# Designing a nanobody against ribosomal protein bL21

The target is bL21, a protein of the large ribosomal subunit, from an Anaerolineales bacterium.

Target sequence: MKFAIVESGGKQYRAVEGTTIDVDRLAHEVGKKFDFERVLLVADGDTVSVGTPTVSVKVSATVVDHIKGPKVLSFKYRPKKRIRVRGGNRAHYTRLKIESIG

Starting nanobody: QVQLVESGGGLVQAGGSLRLSCAASGSISGVLLEGWYRQAPGKQRELVATIFNDGDTDYADSVKGRFTISRDNAKNTVYLQMNSLKPEDTAVYYCRHFLLQYGAVSDYWGQGTQVTVSS

Modelled complex:
């Protein structure tokens, strides 16, 4: 199996050619192709390359969509005024198609 | 530093079972993936099984359905359950860990444990 571990926004993701991953929101427009700045590890069958700190192998992706995660309600209690504040928050993600590794 | 110690190898008859353990000593953090490799006499080392930090697993075709990789995070130990063993499974088995520490990936190997399957 061929895969890479890439870093985006301080988080790590497993990239496999032809699959999609959802990363924290990126500023790229839908349809934009780009290479990940930080590739930490590339595995190809029995061979694993690790970076010091990154591997020079390119991992390319295309922005498929920008999506929101499930709505998460927030709740704040204000004892002095006896008011309950309700708000909804949703994490913002960018869906990427992994085009190529190497 | 991390040291990996394999155990559980030995001599077993064909059709039998063994469970290998790979205990990590020291402070373990930032696990990206862990795996088992094997090397038979006169052959190249080959990947047998991988477990990822999210718990997903992958196996070489030659062991699918017979071997199971698992992790116990409380014990910092990775296991390889080997069932329906064949003489072709005879090899030295090595565990390998990849950890993300201080922005870089560290690559650790164990010393290996011998598995011998008699017919």
């Amino acid at each position: 199996m061929k895969f890479a571990i890439v870093e985006s926004g301080g988080k790590q993701y497993r990239a496999v050619e032809g699959t999609t991953i959802d990363v924290d929101r990126l500023a790229h427009e839908v349809g934009k192709k780009f290479d990940f700045e930080r590739v930490l590890l590339v595995a190809d069958g029995d061979t694993v390359s690790v970076g010091t700190p990154t591997v020079s192998v390119k991992v390319s992706a295309t922005v498929v969509d920008h999506i929101k995660g499930p709505k998460v309600l927030s709740f704040k209690y204000r004892p002095k005024k006896r008011i309950r504040v309700r708000g909804g928050n949703r994490a913002h993600y960018t869906r990427l198609k992994i085009e190529s590794i190497g | 530093q991390v040291q990996l110690v394999e155990s559980g190898g030995g001599l077993v008859q064909a059709g039998g079972s063994l469970r290998l353990s790979c205990a990590a000593s020291g402070s373990i953090s930032g696990v990206l993936l862990e795996g088992w490799y094997r090397q038979a006499p006169g052959k190249q080392r080959e990947l047998v099984a991988t477990i990822f930090n999210d718990g997903d697993t992958d196996y070489a075709d030659s062991v699918k359905g017979r071997f199971t990789i698992s992790r116990d995070n409380a014990k910092n130990t990775v296991y390889l359950q080997m069932n329906s063993l064949k003489p072709e499974d005879t090899a030295v088995y090595y565990c390998r860990h990849f950890l993300l520490q201080y922005g870089a990936v560290s690559d650790y190997w164990g010393q290996g444990t011998q598995v011998t399957v008699s017919s």

The site combines hydrophobic strand residues (F3, I5, L40, L41, V48, V50) with polar Q12, charged R14 and nearby loops. Nanobody residues are numbered sequentially, not by an antibody scheme. All structures and binding effects here are model predictions, and experiments might show something different.

Initially, the binder's CDR1 places L32 against target I5 and Q12, and L33 against F3 and L41. In CDR2, F52 rests on target M1, F3 and R14, while D54 and D56 form salt bridges with R14. CDR3 lays F98, L100 and V105 across the patch around target L40, L41 and V50. Mutations always refer to the binder.

## F52W, D56Y and F98N

At first look, F52W with D56Y and F98N is predicted to hurt binding badly. No reliable pose emerges, so only the old contacts can guide us. Tyrosine cannot keep D56's salt bridge to target R14, and polar asparagine replaces a ring lying on target L41, V48 and V50. Tryptophan also needs more room near target F3.

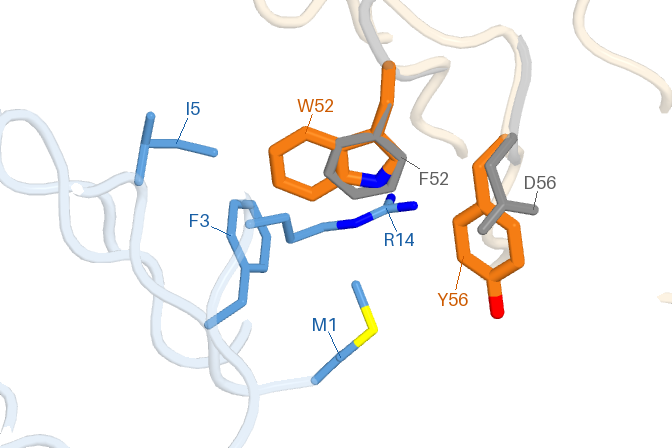
F52W and D56Y are overlaid on the earlier pose near target M1, F3, I5 and R14, with old side chains gray, new ones orange and target residues blue. Each close-up shows one of several predicted models, with close polar atoms joined by dashes; the text goes by what most predictions agree on, which may be fewer bonds.

## F98H and L100N

Predicted affinity for the F98H, L100N mutant falls steeply, and the model cannot place it with confidence. Binder F98 covered target L41, V48 and V50, while L100 touched Q12 and L40. Both replacements are more polar, and probably make poor partners for this largely hydrophobic surface.

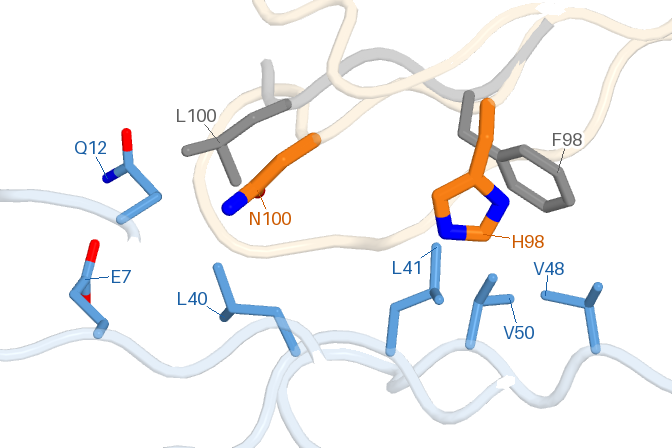
F98H and L100N are overlaid on the earlier pose near target Q12, L40, L41, V48 and V50.

## F52M and G103D

The computed verdict on F52M with G103D is improved binding. The pose shifts, and flexible M52 lies along target I5, Q12, Y13 and R14, leaving M1 and F3. Binder D103 touches target P53, giving up glycine's backbone hydrogen bond to R38. The D54 salt bridge to target R14 also goes, but binder L32 and L33 gain contact with L40 and I5, respectively. New packing may outweigh the polar losses. Both mutations carry forward.

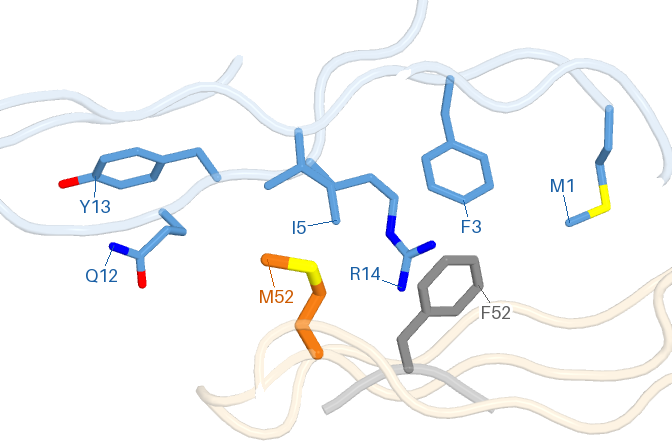
F52M is shown with target M1, F3, I5, Q12, Y13 and R14.

## M52F and Y102D

The M52F, Y102D mutant, set against the best design so far, is a much weaker predicted binder. The restored ring meets target F3 and R14, but binder L32 and L33 lose their hold on I5. Position 102 has no steady contact before or after. Binder D103 now sits near target E7, so charge repulsion may contribute.

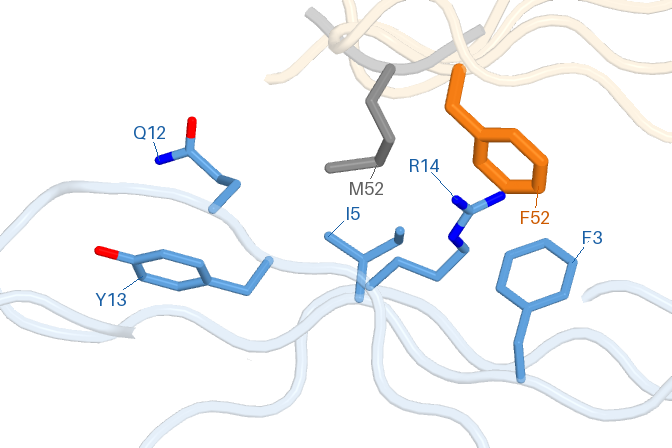
M52F is shown with target F3, I5, Q12, Y13 and R14.

## R96K and A104L

R96K with A104L appears, in the model, to hurt binding greatly. Binder R96 lay against target V48, whereas the shorter lysine finds no lasting partner. L104 touches target T52 just as alanine did, so its bulk reaches nothing new. Arginine may matter here for packing as well as charge.

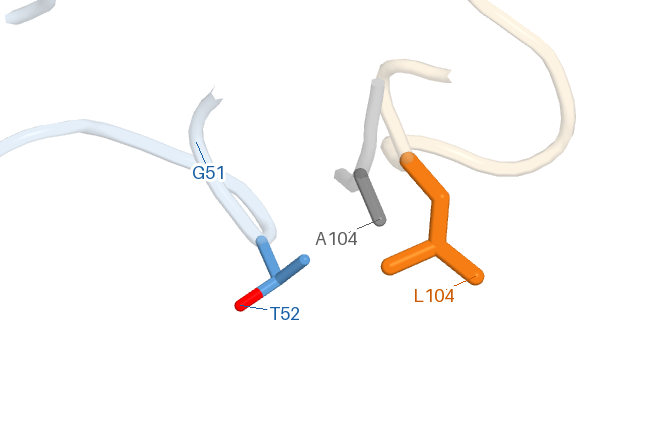
A104L is shown with target G51 and T52.

## N53D and F98Y

Predicted affinity drops sharply with N53D and F98Y. Binder N53 hydrogen-bonded to target Q12, but aspartate, which has no side-chain donor, loses that contact. Y98 still covers target L41, V48 and V50, though its hydroxyl may be costly to bury. Binder E46 also approaches the like-charged target D46.

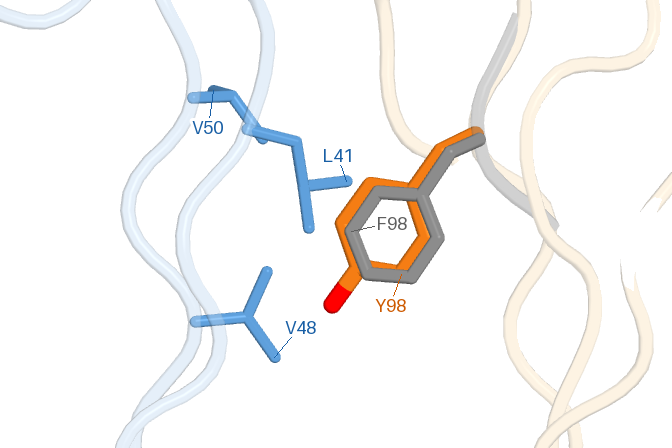
F98Y is shown with target L41, V48 and V50.

## F98L and A104V

For F98L with A104V, the modelled verdict is greatly reduced binding. L98 touches target F3 and L41 but leaves V48 and V50, and V104 only grazes T52, where alanine packed. A new salt bridge from binder D58 to target R14 does not rescue the design. Leucine seems too small to span the ring's patch.

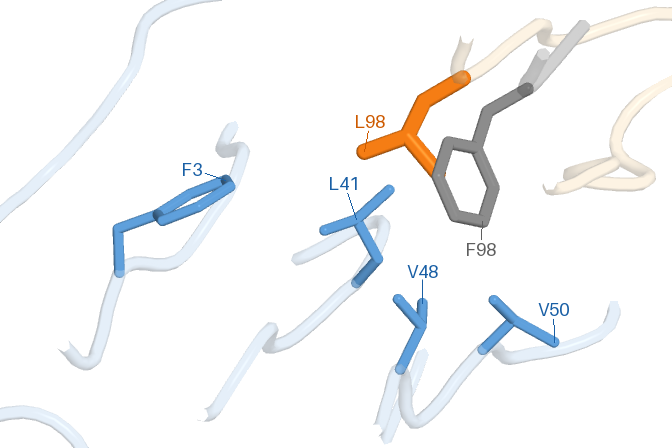
F98L is shown with target F3, L41, V48 and V50.

## T50N and N53M

The T50N, N53M mutant is a weaker predicted binder than the best design so far. Binder T50 and N53 lose their hydrogen bonds to target R14 and Q12, respectively. M53 spreads over target I5, Q12, Y13 and R14, but neighboring M52 moves from I5 toward F3. The added packing apparently does not repay these losses.

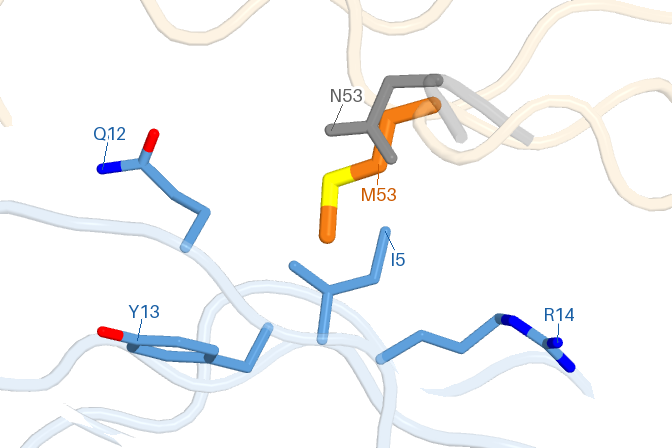
N53M is shown with target I5, Q12, Y13 and R14, the old binder overlaid on the new pose.

## L33F, M52F and D103G

L33F with M52F and D103G is predicted to help binding. The pose shifts: position 33 moves from target F3 and I5 to F3 and L41, and F52 returns to M1, F3 and R14. Binder G103 regains its backbone hydrogen bond to target R38, and D54 its salt bridge to R14.

This becomes the best design so far. Two mutations are reversions, so it differs from the start only by L33F. The starting leucine also touched target F3 and L41, which suggests that the larger, flat ring fills that space better.

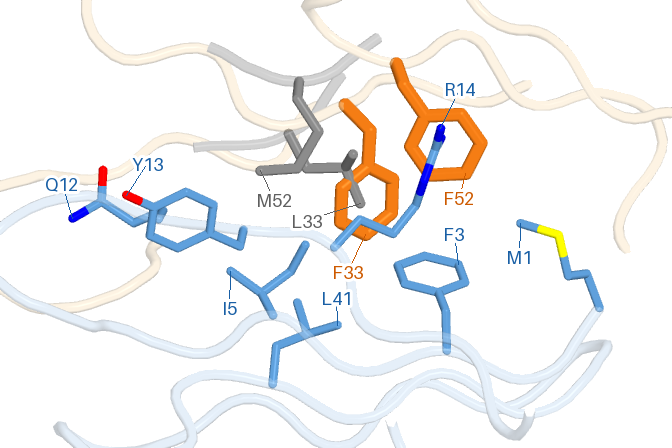
M52F and L33F are shown with target M1, F3, I5, Q12, R14 and L41.

## F52Q and G103Y

Predicted affinity for the F52Q, G103Y mutant plunges, with no dependable pose. Glutamine removes the ring that lay on target M1, F3 and R14. Tyrosine adds bulk where binder G103 approached target R38, and may obstruct that backbone hydrogen bond.

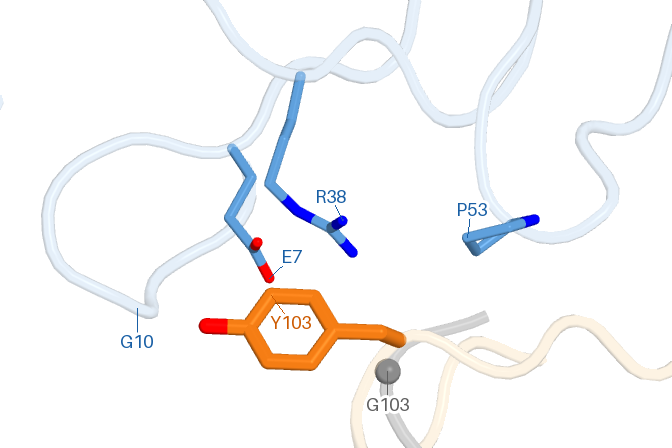
G103Y is overlaid on the earlier pose near target E7, G10, R38 and P53.

## F98I, A104P and S106G

The computed verdict on F98I, A104P and S106G is much poorer binding. I98 keeps target L41 and V50 but misses V48. P104 loses alanine's contact with target P53, and the adjacent G103 loses its bond to R38, perhaps because proline reshapes the loop. Position 106 has no steady contact in either form.

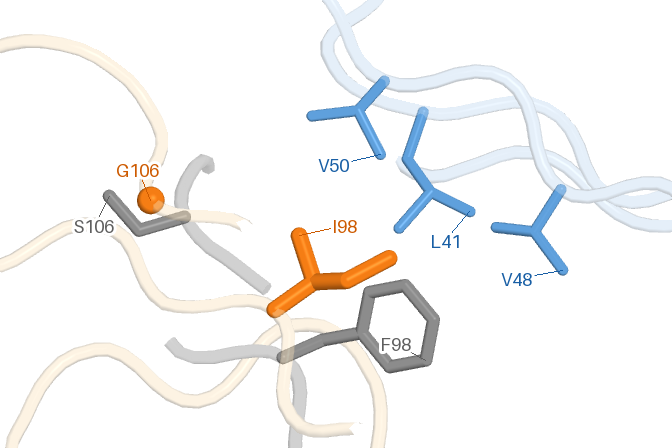
F98I and S106G are shown with target L41, V48 and V50.

## N53D, L100F and Y102D

The N53D, L100F, Y102D mutant is expected to bind far more weakly than the best design so far. In a shifted pose, previously unengaged position 53 gains a salt bridge to target R14, while position 102 stays unengaged. Position 100 moves from target Q12 to L41, as binder F33 loses L41 and F98 loses V50. The new ring may displace better contacts.

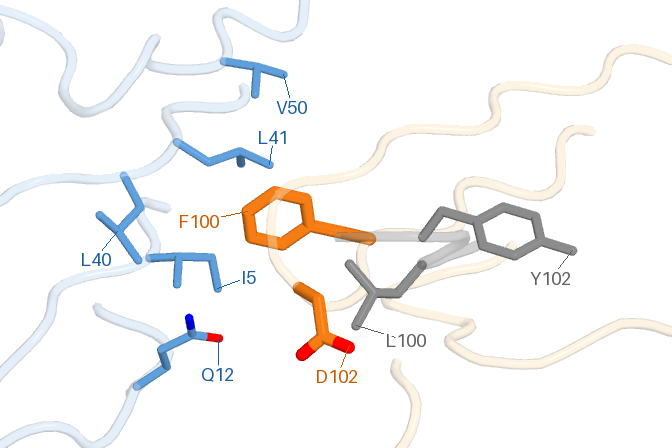
L100F and Y102D are shown with target I5, Q12, L40, L41 and V50, the old binder overlaid on the new pose.

## F52H, F98N and D107Y

F52H with F98N and D107Y looks very damaging to predicted binding, and yields no trustworthy pose. Binder D107 only brushed target V50. The likelier cause is the polar replacement of both rings, F52 over target M1 and F3, and F98 over L41, V48 and V50.

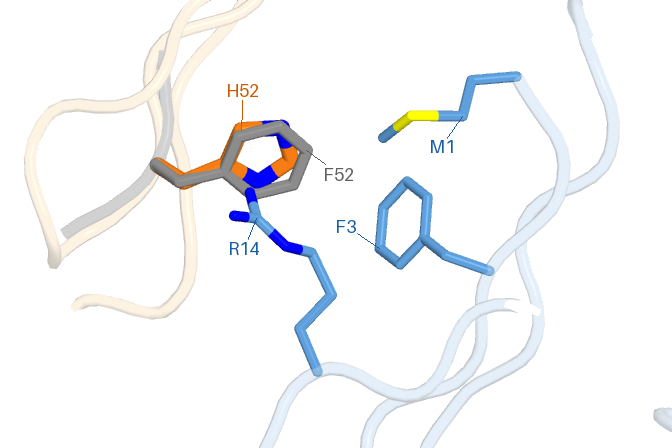
F52H is overlaid on the earlier pose near target M1, F3 and R14.

## F52W and G103S

Predicted affinity falls a long way with F52W and G103S, and the pose is uncertain. Tryptophan may be too large for the space among target M1, F3 and R14. Serine may restrict the backbone through which binder G103 reached target R38.

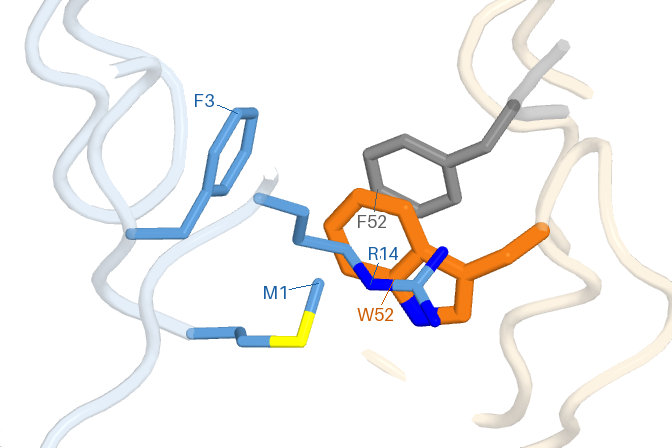
F52W is shown with target M1, F3 and R14.

## F52K, F98M and D107E

The model's verdict on F52K, F98M and D107E is severely reduced binding, without a credible pose. Lysine puts positive charge where binder F52 met target R14, and methionine lacks the flat face that covered L41, V48 and V50. D107E conservatively changes a residue that scarcely reached target V50.

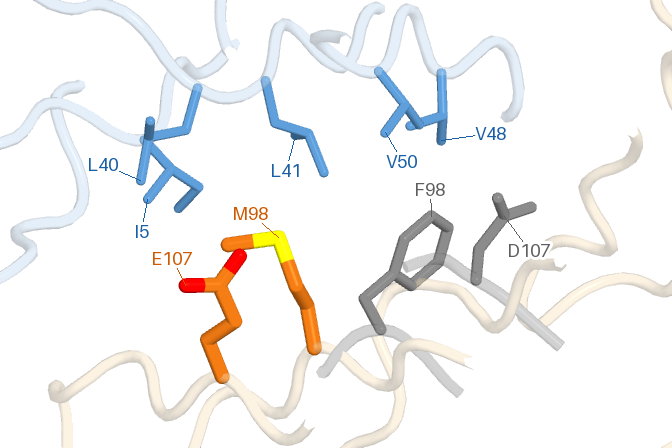
F98M and D107E are shown with target I5, L40, L41, V48 and V50.

## F52L and V105I

The F52L, V105I mutant is a far weaker predicted binder than the best design so far, and cannot be placed reliably. Both positions stay hydrophobic, so shape may matter. Leucine offers less surface to target M1, F3 and R14, while isoleucine might crowd L40 and V50, where valine sat.

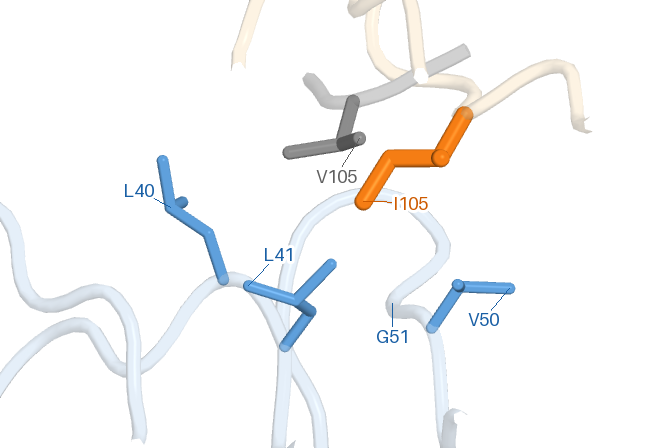
V105I is shown with target L40, L41, V50 and G51.

## F52M, D56E and G103S

F52M with D56E and G103S is predicted to hurt binding heavily. E56 preserves the salt bridge to target R14, but M52 trades M1 and F3 for I5. S103 merely skims target R38 and P53, without glycine's hydrogen bond, and binder A104 leaves P53. Methionine was part of an earlier gain, so its value probably depends on the surrounding residues and pose.

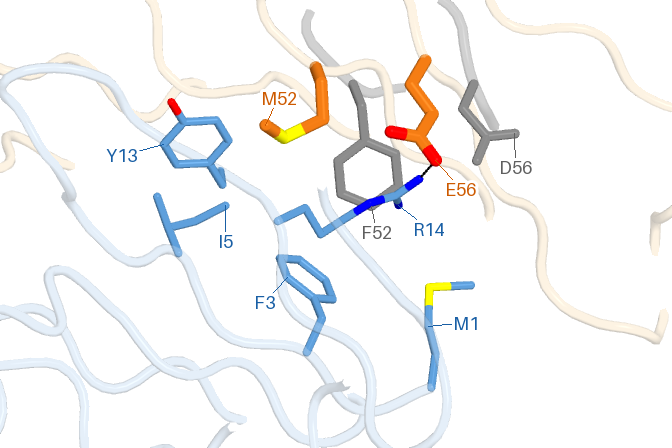
F52M and D56E are shown with target M1, F3, I5, Y13 and R14.

## F33Y and F98M

Predicted affinity for the F33Y, F98M mutant drops steeply, and no convincing pose is found. Tyrosine adds a hydroxyl where binder F33 met hydrophobic target F3 and L41. Methionine removes the other ring on L41. Either change could be responsible.

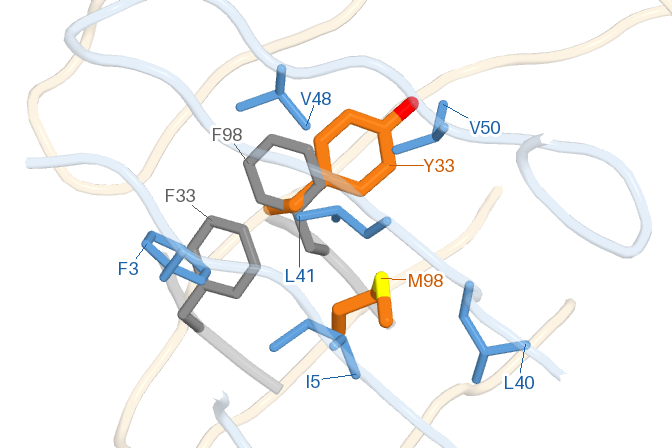
F98M and F33Y are shown with target F3, I5, L40, L41, V48 and V50.

## The final design

The best design overall is the starting nanobody with L33F alone. It has a confidently modelled interface and is predicted to bind far better than the start.

Final sequence: QVQLVESGGGLVQAGGSLRLSCAASGSISGVLFEGWYRQAPGKQRELVATIFNDGDTDYADSVKGRFTISRDNAKNTVYLQMNSLKPEDTAVYYCRHFLLQYGAVSDYWGQGTQVTVSS

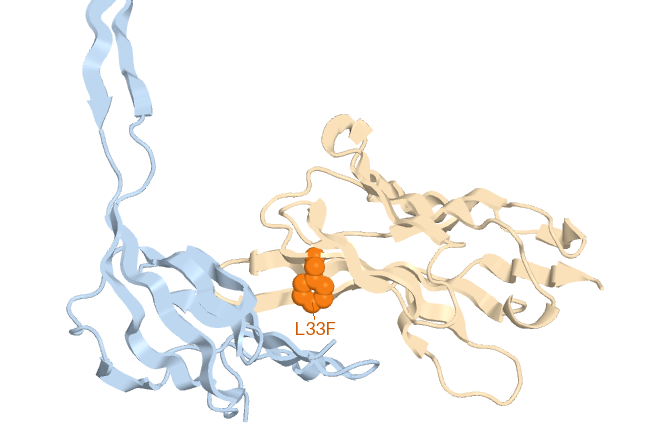
The final complex has the target in pale blue, the binder in pale orange and the side chain that differs from the start as orange spheres.

## What this target wants from a binder

The predictions favor phenylalanine at three binder positions: 33 against target F3 and L41, 52 against M1, F3 and R14, and 98 across L41, V48 and V50. Only the benefit at 33 is isolated, since the other preferences come from combined mutations. Every mutant that replaces F98 fares much worse, while methionine at 52 is favored in just one setting.

Around these rings, the preferred design keeps acidic D54 and D56 beside target R14, and backbone hydrogen bonds from binder G103 to target R38 and from framework L47 to target D46. Binder L32 and L100 lie on target Q12, small A104 on P53, and V105 on L40 and V50.

The predictions argue against polar groups on the hydrophobic patches, tryptophan or positive charge at 52, and proline at 104. They also suggest that a new salt bridge is a poor trade for well-fitted hydrophobic packing.